Biochemist: What does the starting design look like, and how does it sit? The target is a HEPN domain-containing protein from Pseudomonadota, and the binder is a 79-residue minibinder.

Target: MSEPAHIGPDVDAWLLGYMRNIADEAKRRGVDGFSFGHAQKIVNIYLKSIFVCGEHYRHPLVVQLHPPLDRQLFLGLKTHLRKNKAAYPAVAAAFTKAQKVNSSWTSFTEADYISHIAAIQALMVGRPLYEAEEHWSL

Starting binder: MSKIKKKVIKELYEILKSEAEAEGFLIFLEILKENEEKSSSSNSLFEEPFKDVYELLKEAKDEFGIENEVYKKVIKVLQ

Backbone model:
């Protein structure tokens, strides 16, 4: 059984470190078209496989892990925030702003990723971040 | 929880189906393996946790029929 104690105490910084290392190495090897957006998806899916699908899904560090960012998640979030704009005006504005800068996860920079995660974190206060994917199914 | 697992199986398939993403996945596994080999303490992200991911990858292969050289390389890292 995988123990969440190996997740860094600053979960965001720990995740970004792995994503940078992958993106930097992919660039060094000349992997065409590989972006930070691809790196985040790999890291987030791997950790989701281990911890969110496992018995530790309620662990305080696991609930801070990021959801994989993709087109389907963004469509669900856009629909949800449009329907609930009155409840989340600042979050809706932040998400719209991030999407306006770059809505294509396959071309995300680290800054693009951070701005989208910040909006999701603001939406999901008090809830596991991986539950953001349920907006996907609206 | 099975809804999340079903989605993860599909997500792993999509990673391995794309040549660029599959190479990124191999890079990630190499980084995890290298970090474990360099550490004086056990790194639990690779050895035991990867057995669970390996089972999901087998389910992805069985469901979607992945037959490419990158998938073979990923499986070899596990063995």
């Amino acid at each position: 059984m995988s123990e969440p104690a190996h997740i860094g105490p600053d979960v965001d910084a720990w995740l970004l470190g792995y994503m940078r290392n992958i993106a930097d190495e992919a660039k060094r090897r000349g992997v065409d078209g590989f972006s930070f957006g691809h790196a985040q998806k790999i890291v987030n899916i791997y950790l989701k496989s281990i911890f969110v699908c496992g018995e530790h899904y309620r662990h305080p560090l696991v609930v801070q892990l990021h959801p994989p960012l993709d087109r389907q998640l963004f469509l669900g979030l856009k629909t949800h925030l449009r329907k609930n704009k009155a409840a989340y005006p600042a979050v809706a504005a932040a998400f719209t702003k991030a999407q306006k800068v770059n809505s294509s996860w396959t071309s995300f920079t680290e800054a693009d990723y951070i701005s989208h995660i910040a909006a999701i974190q603001a939406l999901m206060v008090g809830r596991p971040l991986y539950e953001a994917e349920e907006h996907w199914s609206l | 929880m099975s809804k999340i697992k079903k989605k993860v199986i599909k997500e792993l398939y999509e990673i391995l189906k794309s040549e660029a993403e599959a190479e990124g996945f191999l890079i990630f596994l190499e980084i995890l393996k290298e970090n474990e080999e360099k550490s004086s303490s056990s790194n639990s992200l690779f050895e035991e946790p990867f057995k669970d991911v390996y089972e999901l990858l087998k389910e992805a292969k069985d469901e979607f029929g992945i037959e490419n050289e990158v998938y073979k390389k990923v499986i070899k890292v596990l063995q």

Structural biologist: Binder helix 1 lies along target I45, K48 and S49. Helix 2 covers target Y18, I22, I42 and Y46 and reaches R29, while helix 3 rests against Y46 and I50. Every structure and outcome here comes from a computational prediction, with no assay behind it.

Biochemist: The first step makes two edits in a binder loop, N43D and L45E. What do the original residues touch?

Structural biologist: N43 has no steady contact, while L45 packs against target W14 and F51 and forms a backbone hydrogen bond to Y46. Predicted affinity is higher, so both edits enter the running best. D43 remains free and E45 only grazes target E3 and H6, so the contacts do not explain the gain.

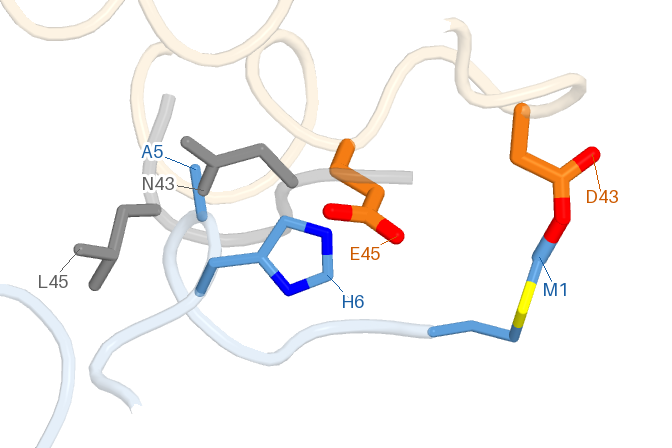
Binder edits L45E and N43D near target M1, A5 and H6, with the old binder overlaid on the new pose, old side chains gray, new ones orange and target residues blue. In every panel, a dashed line is a polar contact in that particular model; the text follows the consensus of the predictions, so the two can differ.

Biochemist: What about E23I with L32M, both in helix 2?

Structural biologist: In the running best, E23 forms a salt bridge with target R29 and touches V31, while L32 lies against target W14, Y18 and Y46. This is a much poorer predicted binder, and the pair is dropped. I23 merely brushes V31, and M32 keeps Y18 and Y46 but loses W14. The missing charge pair and a more flexible chain at 32 could both contribute.

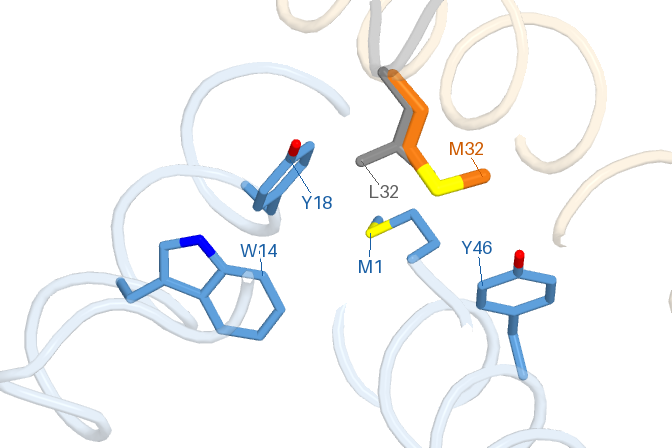
L32M beside target W14, Y18 and Y46.

Biochemist: How do K7N and F28W fare?

Structural biologist: K7, in helix 1, pairs with target E133 and hydrogen-bonds to S137. F28, in helix 2, nestles among target Y18, I22, I42, V43 and Y46. The step is computed to be unfavorable and is set aside. N7 touches target W136 but cannot form a salt bridge, and W28 keeps the same neighbors. Binder E23 also loses target R29, so weaker charge pairing may be responsible.

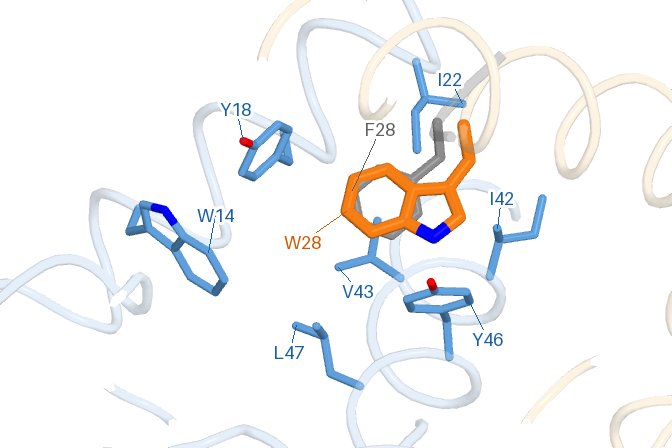
F28W among target Y18, I22, I42, V43 and Y46.

Biochemist: Suppose E11 in helix 1 and L56 in helix 3 both become methionine, as E11M and L56M.

Structural biologist: E11 rests on target I45 and bridges to K48, though it also lies near the acidic D70 and E133. L56 touches target S49. Predicted affinity is lower, so neither edit stays. M11 contacts target I45, P68 and W136, and M56 adds C53. Perhaps the lost bridge outweighs both the extra packing and the relief from like charges.

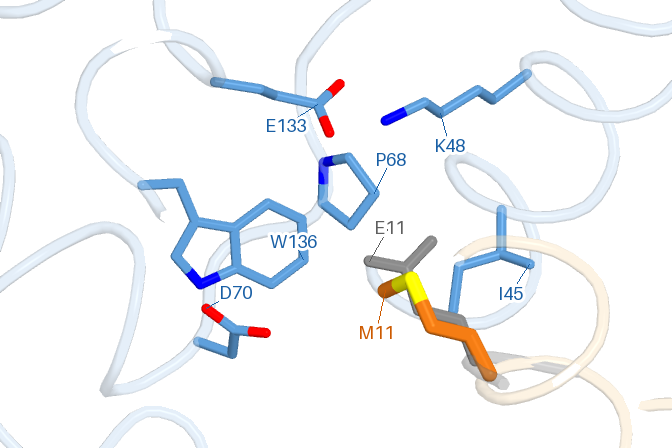
E11M near target I45, K48, D70 and E133.

Biochemist: What happens with L12F, F25L and N35E?

Structural biologist: L12, in helix 1, meets target I45. In helix 2, F25 meets target I42 and N35 hydrogen-bonds to target Y18. The combination is predicted to stabilize the complex, and all three join the running best. F12 spans target I45 and S49, L25 keeps I42, and E35 adds packing to its bond with Y18. Binder E21 gains a salt bridge to target K41, although helix 3 sheds some contact. Fuller coverage and the new bridge plausibly help, but no single edit can take the credit.

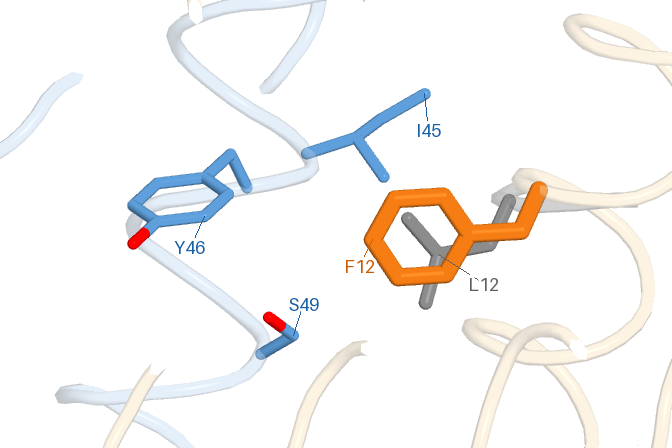
L12F beside target I45, Y46 and S49.

Biochemist: And V8A with E37D?

Structural biologist: V8, in helix 1, sits against target K48 and S49, while E37, in helix 2, has no lasting partner. The result is a poorer predicted binder and is discarded. A8 hardly reaches either neighbor, D37 stays unengaged, and binder I15 loses target I45. Alanine probably leaves a gap, despite new contacts at the binder's N-terminus.

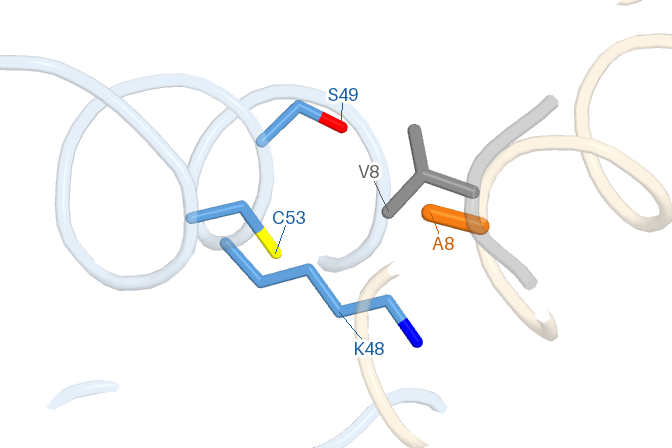
V8A facing target K48, S49 and C53.

Biochemist: Take E11W, E23Q and L32Q together.

Structural biologist: Binder E11 and E23 bridge to target K48 and R29, respectively, and L32 lies on target Y18 and Y46. Predicted affinity is far lower, leaving the running best unchanged. Both bridges vanish, with W11 touching target I45 and P68, and Q23 only V31. Q32 hydrogen-bonds to target Y18 but leaves Y46. Removing two charges while making a hydrophobic contact polar likely adds up.

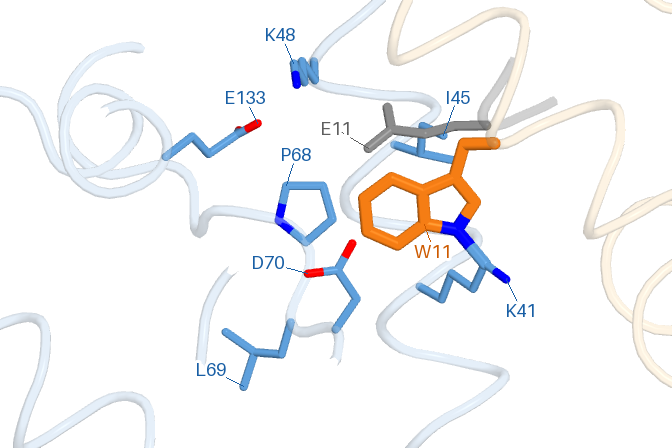
E11W near target I45, K48 and P68.

Biochemist: What comes of I15L, L26H and L32F?

Structural biologist: I15, in helix 1, packs against target I42 and I45. L26, in helix 2, just skims target R29, and L32 has its two target tyrosines. The set is computed to be strongly unfavorable and is dropped. The pose shifts: L15 only brushes target K41 and I42, H26 has no steady partner, and F32 adds target I22. Binder E21 loses target K41, and binder E35 loses Y18. Side-chain shape seems to matter here as well as hydrophobicity.

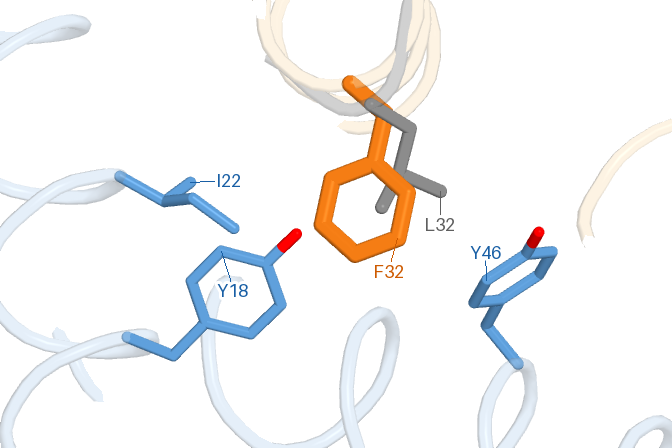
L32F against target Y18, I22 and Y46, with the old binder overlaid on the new pose.

Biochemist: How about K7I, E30D and E35F?

Structural biologist: K7 pairs with target E133. In helix 2, E30 pairs with target R29 and E35 hydrogen-bonds to target Y18. These edits are predicted to destabilize the complex greatly, so none is kept. I7 lies against target E133 and W136, D30 retains its bridge, and F35 finds no stable contact. Binder E23 also loses target R29. Hydrophobic groups appear to be poor substitutes for these polar links.

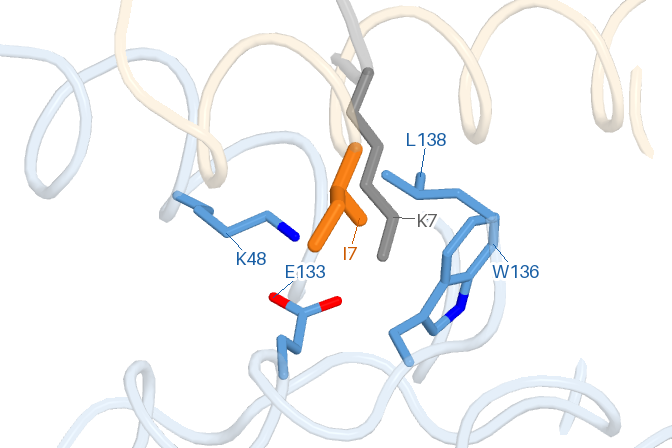
K7I near target E133 and W136.

Biochemist: Within helix 1, what do E11D and I15Y do?

Structural biologist: Both original residues touch target I45, with E11 also bridging to K48 and I15 also touching I42. Predicted affinity is much lower, and the pair is left behind. The shorter D11 loses its bridge yet stays near the like charge of target E133. Y15 hydrogen-bonds to the backbone of target H38 and packs against K41 and I42. Neither covers I45 now, and binder E21 loses target K41, which together may explain the drop.

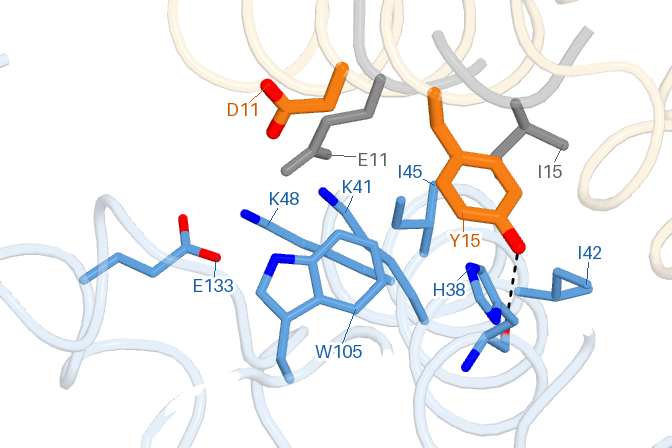
I15Y and E11D near target H38, K41, I42, I45 and E133.

Biochemist: Consider I15D, F28L and L32F.

Structural biologist: These are hydrophobic contacts: I15 on target I42 and I45, F28 in the cluster around target I22 and I42, and L32 on target Y18 and Y46. The design is a far poorer predicted binder and is not carried forward. D15 trades its packing for a bridge to target K41, L28 no longer reaches Y18, and F32 keeps both tyrosines. One new salt bridge probably cannot repay the lost nonpolar contact.

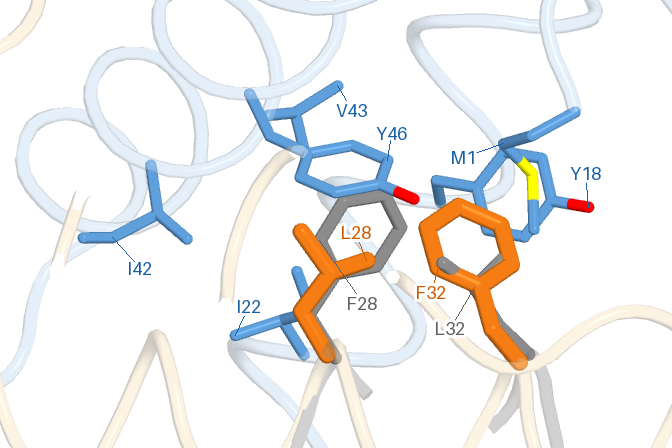
F28L and L32F among target Y18, I22, I42, V43 and Y46.

Biochemist: What if helix 2 takes two tyrosines, A20Y and L29Y?

Structural biologist: A20 lightly touches the target loop at V31, D32 and F34, and L29 rests on target Y46. The step is computed to be highly unfavorable and is discarded. Y20 packs along that loop and target H38, with hydrogen bonds to the loop backbone, but Y29 has no steady contact. Binder E23 loses target V31, and binder P49 loses I50. The bulky rings may disturb the wider fit.

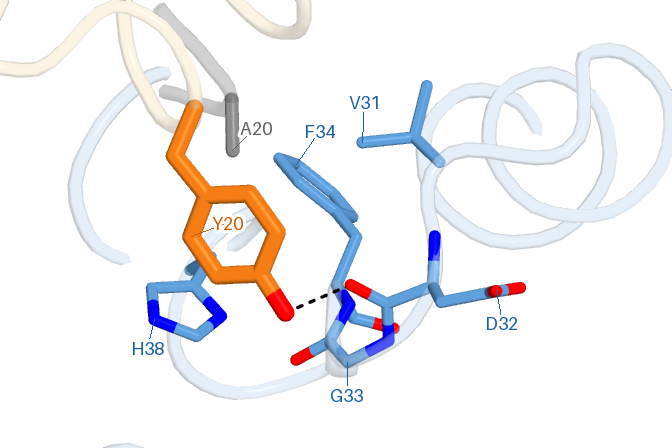
A20Y against target V31, D32, G33, F34 and H38.

Biochemist: And E21Q, G24A and L25I, in the same helix?

Structural biologist: E21 touches target H38 and bridges to K41. G24 grazes target I22, F34 and I42, and L25 meets I42. Predicted affinity is sharply lower, so the running best stands. Q21 makes only glancing contacts, A24 packs against target F34 and I42, and I25 keeps I42. Binder E23 also loses target R29. The missing bridges are plausible causes, as is a methyl group crowding the space that glycine leaves.

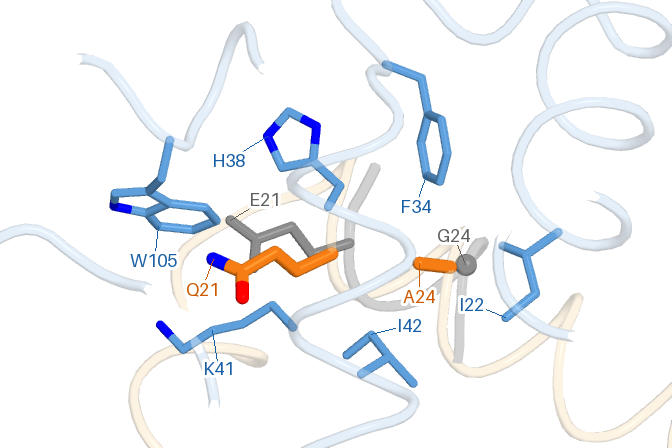
E21Q and G24A near target F34, H38, K41 and I42.

Biochemist: Where do I4D, V8N and E30Q lead?

Structural biologist: In helix 1, I4 touches target C53 and V8 touches K48 and S49, while E30 bridges to target R29. The trio is predicted to destabilize the complex and is dropped. D4 disengages, N8 keeps only S49, and Q30 holds R29 through a hydrogen bond instead. Each contact thins, which likely accounts for the decline.

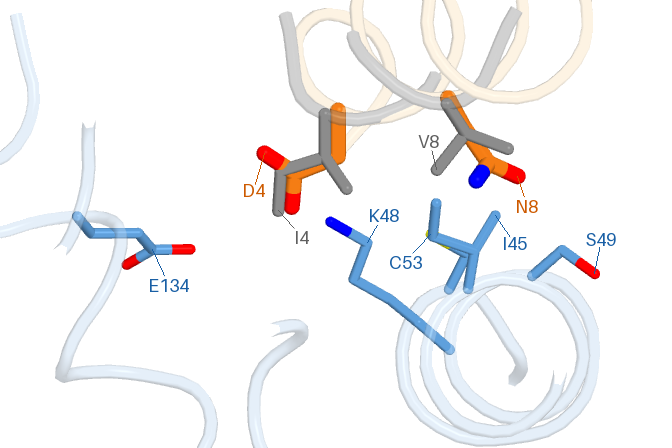
V8N and I4D near target K48, S49 and C53.

Biochemist: What about I15M with V53Y?

Structural biologist: I15 covers target I42 and I45, and V53, in helix 3, touches target Y46. This makes a much poorer predicted binder, so neither edit is retained. M15 keeps both partners, and Y53 adds target S49 and I50. However, binder E11 and F12 both lose target I45, suggesting that helix 1 sits less snugly.

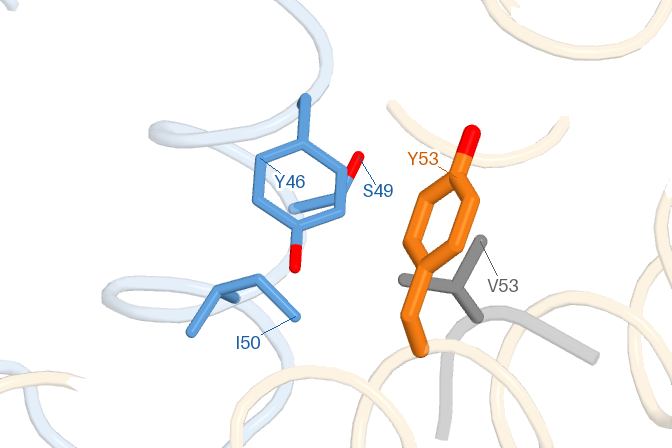
V53Y beside target Y46, S49 and I50.

Biochemist: And E30D with P49I?

Structural biologist: E30 pairs with target R29, and P49, in helix 3, lies against target I50. The pair is computed to be very unfavorable and is set aside. D30 keeps the bridge, but I49 has no steady contact and binder I15 loses target I45. Replacing the rigid proline might alter the local backbone, though the shorter acid could also contribute.

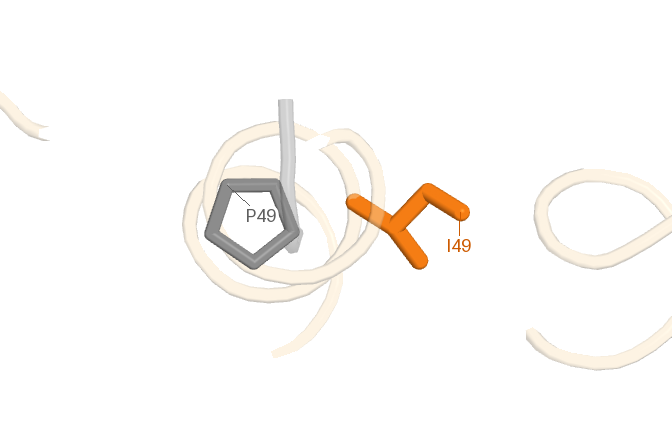
P49I, with the old binder overlaid on the new pose.

Biochemist: Which design is best overall?

Structural biologist: The one carrying L12F, F25L, N35E, N43D and L45E. It is a better predicted binder than the start, with a confidently modelled interface.

Final binder: MSKIKKKVIKEFYEILKSEAEAEGLLIFLEILKEEEEKSSSSDSEFEEPFKDVYELLKEAKDEFGIENEVYKKVIKVLQ

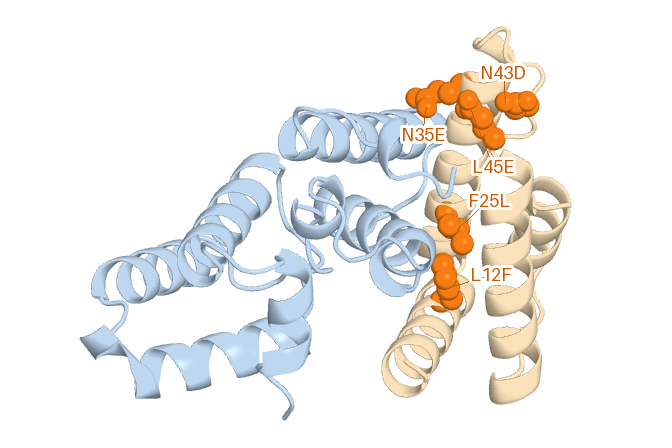
The whole final complex, with the target pale blue, the binder pale orange and side chains that differ from the start as orange spheres.

Biochemist: So what does this target want from a binder?

Structural biologist: The predictions favor a close-fitting hydrophobic center, although every step combines edits, so individual preferences are inferences. Binder I27, F28, L29, I31 and L32 cover the patch around target Y18, I22 and Y46. Binder V8, F12, I15 and L25 follow target I42, I45, K48 and S49, while binder P49 and V53 meet target I50 and Y46.

Around that center, the predictions favor complementary polar groups: lysine at binder position 7 for target E133, and glutamates at 11 for target K48, at 21 for K41, at 23 and 30 for R29, and at 35 for Y18.

They argue against neutralizing or shortening those charged side chains, making the hydrophobic contacts polar, and replacing binder I15 or L32, where every substitution comes with a large predicted loss. Added bulk also calls for caution, since a larger residue can gain contacts of its own while the rest of the interface loosens.